# A nanobody against a DUF4286 protein

How do you cover a greasy patch without stranding the polar groups around it? Our site, on a DUF4286 domain-containing protein from Porphyromonas macacae, mixes oily and hydroxyl-bearing side chains on its strands, while the adjoining loops carry charges.

The target sequence is: MILYNTSFFIEKSLEQEFIDFYEKHLLSLIQAESLFEKFAMFRITTQHDPEMAGYALHLYVRNREILGEYIERIQPEFAEVLSKRFGERVLSFSTEMEQI

The starting nanobody is: QVQLQESGGGLVQPGGSLRLSCAASGSTFSDNQFGWYRQPPGKQREWVATISDRGSTKYADSVKGRFAISRDNAKNTVYLQMNDLKPEDTAVYYCNAIDPYQASWGQGTQVTVSS

Numbering runs sequentially along each chain, without an antibody scheme. Every structure and every effect on binding here comes from computation, with no laboratory measurement. We compare each candidate with the running best, at first the starting nanobody, and every substitution is in the binder.

## The middle of CDR3

We begin with Tyr101Trp, where the tyrosine only grazes the target's Phe9, Ile44 and Gln47. Introduced into the binder, it gives a predicted affinity that is severely compromised. No reliable pose emerges, so we can only suspect that the larger ring is hard to accommodate.

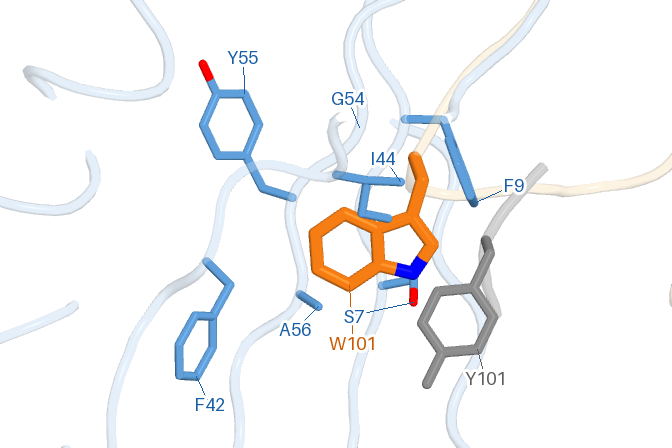
Tyr101Trp overlaid on the earlier pose near Phe9, Ile44 and Ala56, with the old side chain gray, the new one orange and target residues blue. Throughout, dashed lines are the polar contacts of just the one model drawn; only those that persist from model to model count as bonds in the text.

Next comes Gln102Asp. The glutamine hydrogen-bonds to the target's backbone at Thr46 and His48, and leans on His48. If I had to sum up the prediction, it'd be much worse. The complex is uncertain, but a shorter side chain that cannot donate hydrogen bonds may be unable to hold that loop.

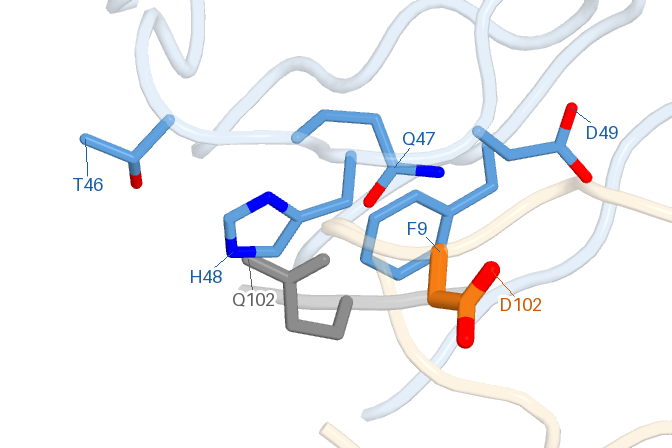
Gln102Asp overlaid on the earlier pose, beside target Thr46, Gln47 and His48.

Now we pair Asp31Asn, at a CDR1 residue that skims the target's Phe93, with Tyr101Trp again. One would expect this candidate to bind far more weakly than the running best. Again there is no dependable pose, and since tryptophan does this alone, we learn little about asparagine.

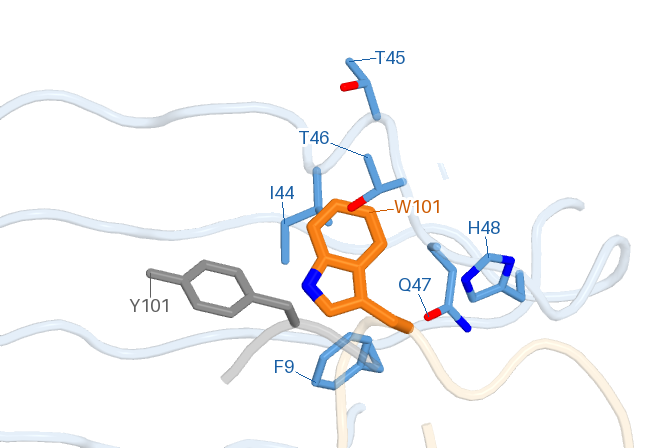
Tyr101Trp overlaid on the earlier pose, near target Phe9, Ile44 and Gln47.

Pro100Thr replaces a proline that rests on the target's Phe93 and hydrogen-bonds through its backbone to Ser7. Given this substitution, the binder is predicted to bind better, and it becomes the running best. Threonine keeps the Ser7 bond and trades the Phe93 contact for a hydrogen bond to the target's Thr95. Its hydroxyl plausibly supplies a partner that proline cannot.

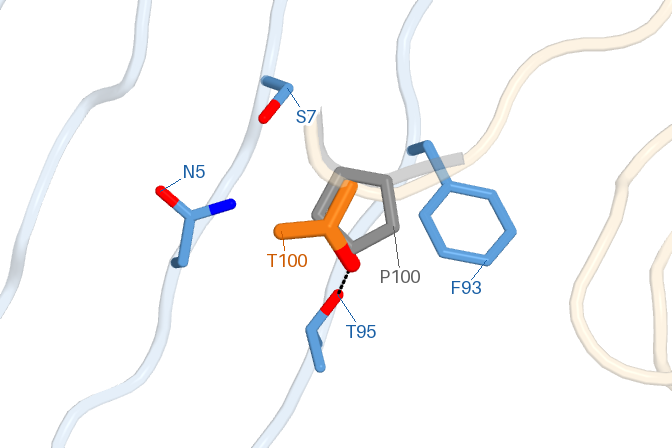
Pro100Thr with target Ser7, Phe93 and Thr95.

Ala103His changes a residue that touches the target's Phe9 and makes a backbone hydrogen bond to Gln47. It is worth a look, because it leaves predicted binding about where it was. Histidine keeps both contacts, reaches Met52 and hydrogen-bonds to Asp49. The binder's Arg45 and Tyr101 gain contacts while its Ile98 and Gln102 lose some, so the changes may cancel. We keep alanine.

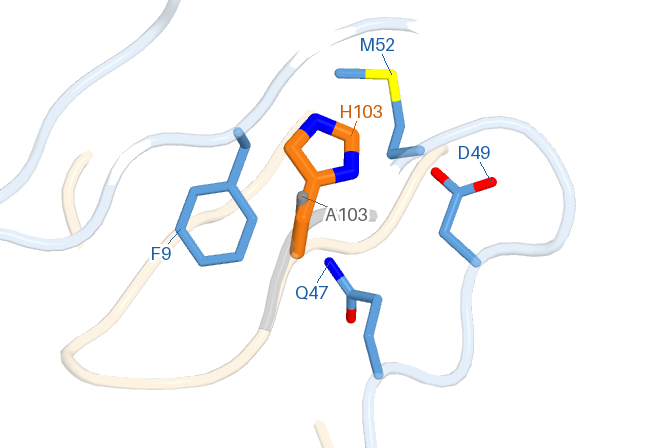
Ala103His with target Phe9, Gln47, Asp49 and Met52.

## CDR1, CDR2 and positions along CDR3

Ser30Glu alters a CDR1 residue with no lasting target contact. With it, predicted affinity stays about level. Glutamate finds no partner either, which probably explains the indifference, and the running best stands.

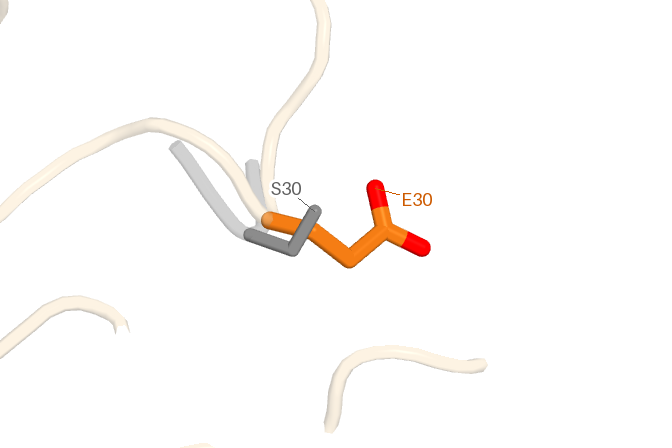
Ser30Glu, with no target residue close enough to draw.

Take Asp53Trp with Ser104Arg. The CDR2 aspartate lies against the target's Phe93, and the CDR3 serine brushes Asp49. Together they give a predicted affinity that is reduced. Tryptophan makes no stable contact, arginine settles against His48, and the binder's Ile98 loses the target's Ser92. Those losses may outweigh the gain, but we cannot apportion blame.

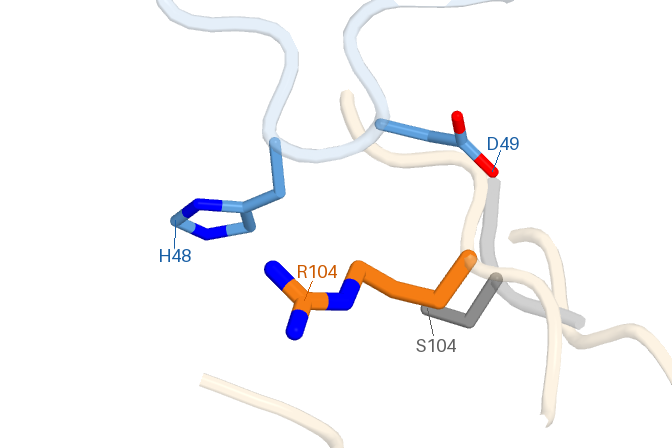
Ser104Arg beside target His48 and Asp49.

Lys58Phe comes with Tyr101Val. The CDR2 lysine forms a salt bridge with the target's Glu88, and the tyrosine now rests on Ile44. In short, the prediction is far worse, with no credible pose. Losing either the charge pair or the ring could be responsible.

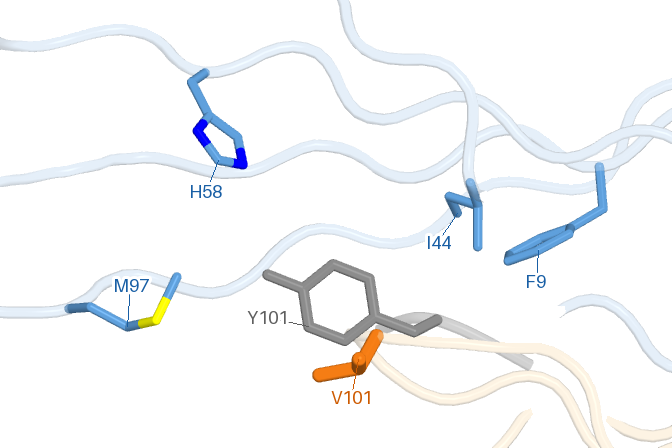
Tyr101Val with target Phe9, Ile44, His58 and Met97.

Now Asp99Gly joins Ala103His. The aspartate lightly touches the target's Ser7, Phe9 and Phe93, while the alanine has its Phe9 and Gln47 contacts. One would expect this candidate to bind more tightly, and we carry both substitutions forward. Histidine preserves alanine's contacts, and glycine only skims Phe9 and Phe93. The binder's Arg45 gains a salt bridge to the target's Glu51, and its Tyr101 meets Asn5 and Ala56.

Histidine alone was predicted neutral, so glycine seems to make the difference, at least in its company. Shedding a charge near aromatic rings, or freeing the backbone, may help the loop settle.

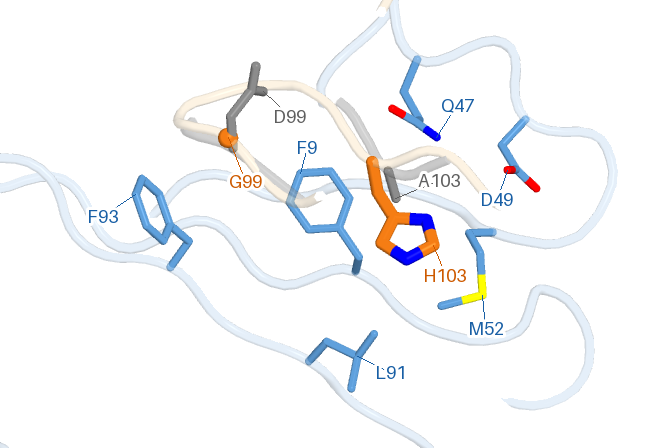
Asp99Gly and Ala103His with target Phe9, Gln47, Met52 and Phe93.

Consider Asp31Gly with Arg54Gly. The aspartate just reaches the target's Phe93, and the CDR2 arginine has no regular partner. Given both, the binder is predicted to bind better, making this the running best. Neither glycine adds a contact, but the framework's Trp105 swaps its hydrogen bond to the target's Glu51 for packing against Glu51 and Leu91. The effect looks indirect, and neither substitution can claim it alone.

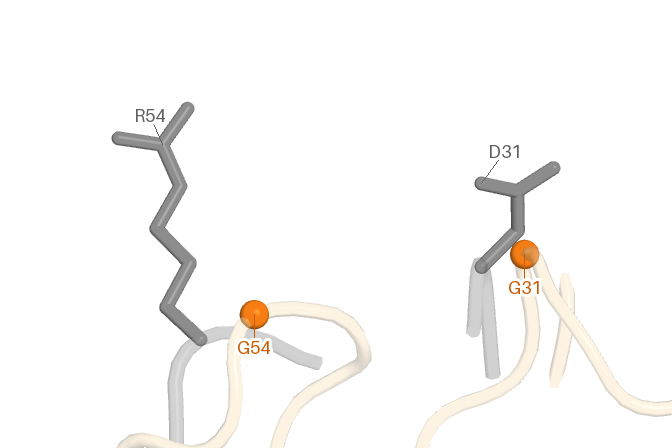
Asp31Gly and Arg54Gly, with no target residue close enough to draw.

## Around the target's Phe9 and Phe93

Ile98Leu arrives with Gly99Arg. The isoleucine sits against the target's Phe9, Ser92 and Phe93, and the glycine grazes both rings. The pair is worth a look, because it sharply impairs predicted binding. No trustworthy pose results. Altered branching at 98 or a bulky charge at 99 could each upset the fit.

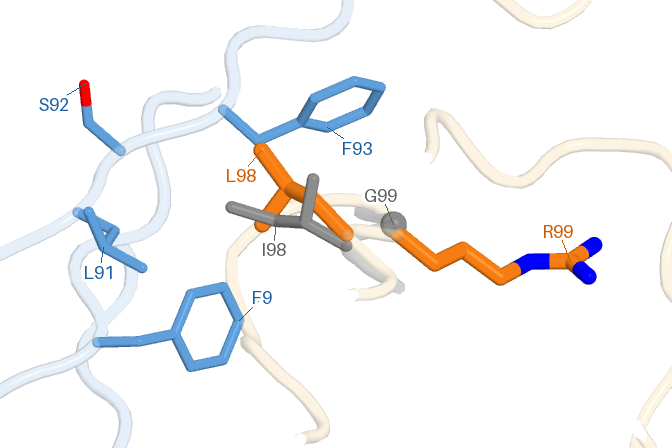
Ile98Leu and Gly99Arg overlaid on the earlier pose, by target Phe9, Ser92 and Phe93.

Gly31Leu and Ile98Tyr change that same isoleucine and the other glycine that skims Phe93. With them, predicted affinity falls steeply. Leucine finds no steady partner, while tyrosine touches Phe9, Leu91 and Phe93. Despite new contacts elsewhere, the binder's Tyr37, His103 and Trp105 all lose the target's Leu91. Perhaps the ring crowds them out, though leucine may contribute.

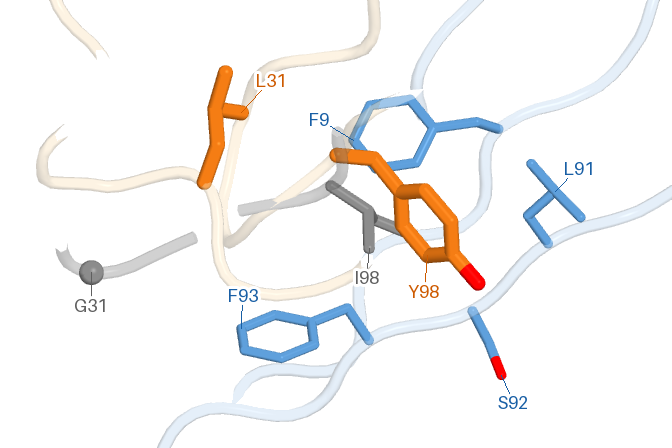
Gly31Leu and Ile98Tyr, with target Phe9, Leu91 and Phe93.

Next are Thr100Gln and Tyr101Val. The threonine bonds to the target's Ser7 and Thr95. By now the tyrosine nestles among Asn5, Ile44 and Ala56 and hydrogen-bonds to His58. Introduced together, they give a predicted affinity that is badly compromised, and no convincing pose. Glutamine may be too long or valine too short, and we cannot separate the two.

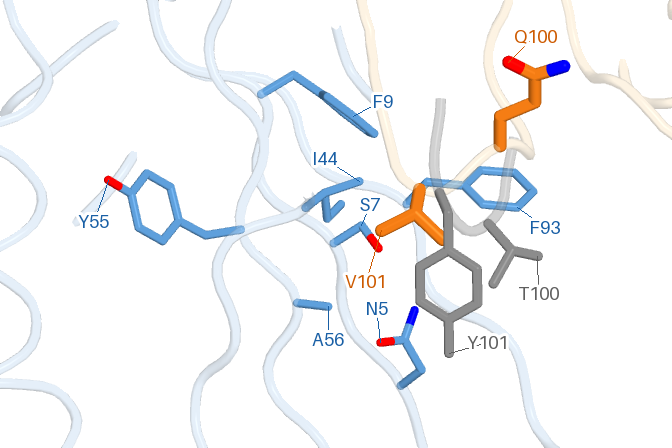
Thr100Gln and Tyr101Val overlaid on the earlier pose, near target Asn5, Ser7, Ile44 and Ala56.

## The CDR3 rings

His103Tyr replaces a ring that contacts the target's Phe9 and Leu91, at a residue whose backbone bonds to Gln47. My summary of the prediction would be much worse. Tyrosine retains Phe9 and Gln47, adds Asp49 and Met52, and hydrogen-bonds to the Met52 backbone. Yet it loses Leu91, and the binder's Trp105 loses Glu51. The longer ring may disturb its neighbors, and extra contacts do not guarantee a better fit.

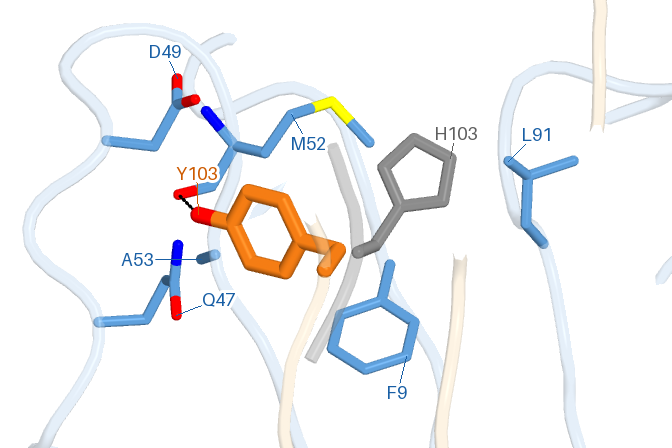
His103Tyr with target Phe9, Asp49, Met52 and Leu91.

His103Ala returns that histidine, with its Phe9, Leu91 and Gln47 contacts, to the starting residue. One would expect this candidate to bind much more weakly, and its pose is unresolved. Alanine served about as well before the glycines arrived, so the binder seems to have become dependent on histidine.

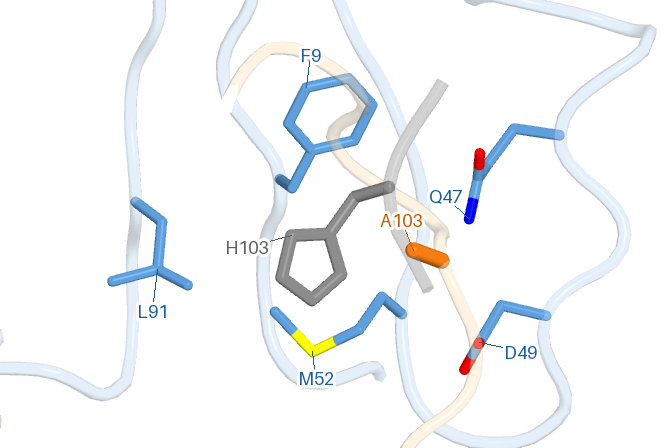
His103Ala overlaid on the earlier pose, near target Phe9, Gln47 and Leu91.

Tyr101Leu removes the ring that meets the target's Asn5, Ile44, Ala56 and His58. Given leucine, the binder is predicted to bind far worse. We have no firm pose, but tryptophan and valine also lack the hydroxyl, which suggests that this spot favors tyrosine's particular shape and polar tip.

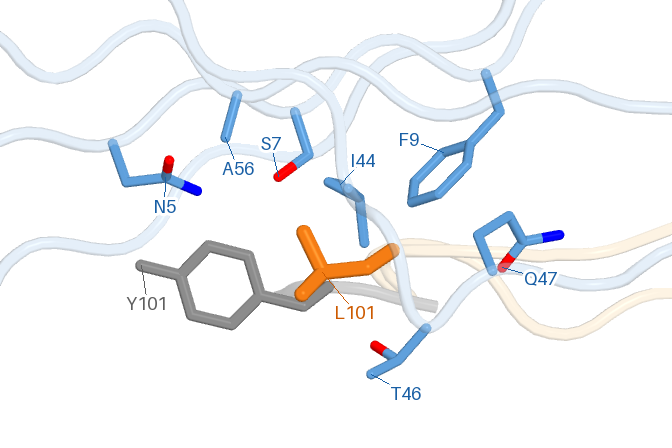
Tyr101Leu overlaid on the earlier pose, near target Asn5, Ile44 and Ala56.

## Near the target's Asp49 and Phe93

Ser104Tyr changes the serine that brushes the target's Asp49. It is worth a look, because it impairs predicted binding. Tyrosine touches Asp49 just as faintly, so the contacts do not explain the decline.

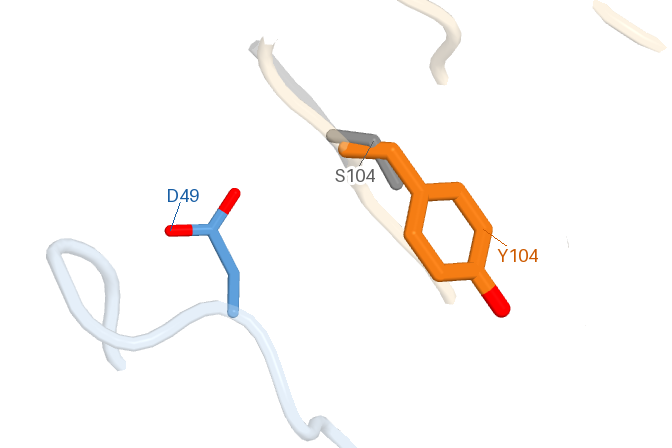
Ser104Tyr beside target Asp49.

Ile98Glu and Ser104Asn alter that serine and the isoleucine on the target's Phe9, Ser92 and Phe93. With both, predicted affinity drops a long way. Glutamate retains only Phe93, asparagine still grazes Asp49, and the binder's His103 gains a hydrogen bond to Asp49. A charge in the oily patch is my suspect, although it is not tested alone.

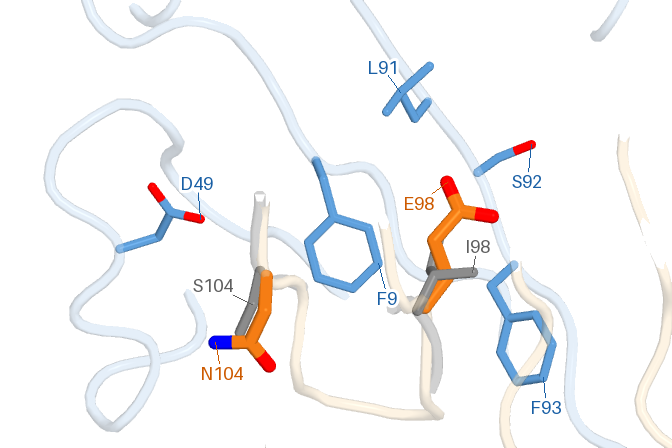
Ile98Glu and Ser104Asn with target Phe9, Asp49 and Phe93.

Gly31Arg accompanies Gln33Ile in CDR1, where the glycine skims the target's Phe93 and the glutamine rests on it. Introduced into the binder, they give a predicted affinity that is greatly compromised. Both Phe93 contacts persist, but the binder's Tyr37 and His103 lose Leu91. Its His103 reaches Met52, and its Trp105 trades packing on Glu51 for a hydrogen bond. The binder may be seated differently, through either substitution.

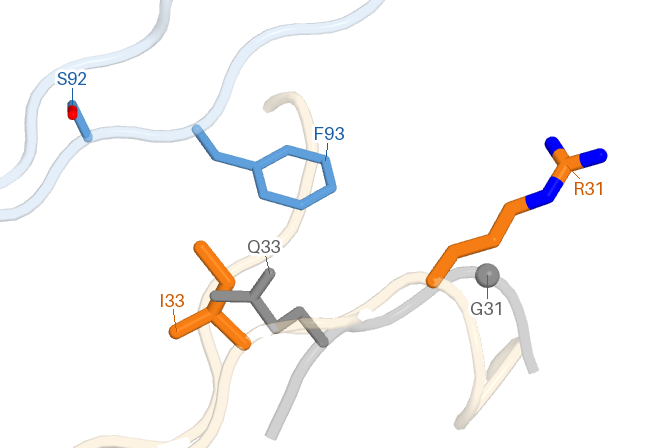
Gly31Arg and Gln33Ile with target Ser92 and Phe93.

## The whole interface

The best design overall carries Asp31Gly, Arg54Gly, Asp99Gly, Pro100Thr and Ala103His. It is predicted to bind far better than the starting nanobody, with a confidently modelled interface.

Its sequence is: QVQLQESGGGLVQPGGSLRLSCAASGSTFSGNQFGWYRQPPGKQREWVATISDGGSTKYADSVKGRFAISRDNAKNTVYLQMNDLKPEDTAVYYCNAIGTYQHSWGQGTQVTVSS

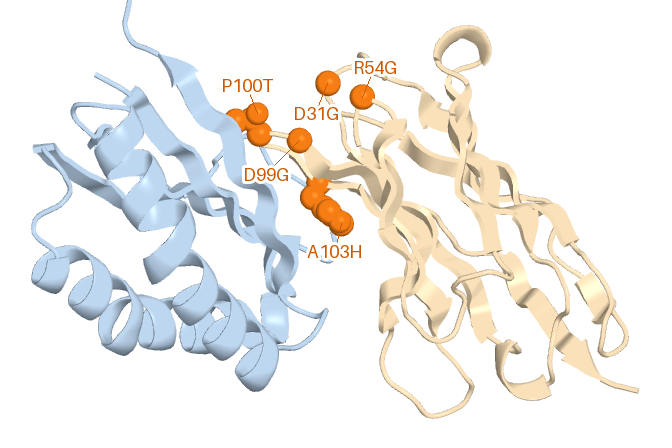
The final complex, with the target pale blue, the binder pale orange and side chains that differ from the start as orange spheres.

So what does this target want? The predictions favor a closely fitted CDR3. That means a branched, oily Ile98 on the target's Phe9 and Phe93, and a small hydroxyl-bearing Thr100 beside its Ser7 and Thr95. It also means Tyr101 reaching the target's His58, and His103 against its Phe9 and Leu91. They favor glycine at binder positions 31, 54 and 99, though each was tested only in combination.

Around this core, the binder's Gln33 covers the target's Phe93, its Tyr37 and Trp105 meet Leu91, its Trp47 rests on Glu88, and its Arg45 pairs with Glu51. Those framework residues were never varied.

The predictions disfavor replacing Tyr101, swapping His103 for a larger or smaller side chain once the glycines are present, and putting aspartate at 102 or tyrosine at 104. On evidence from paired substitutions, they also argue against charge or extra bulk at 98 and 99, and against changes that pull the binder off the target's Leu91.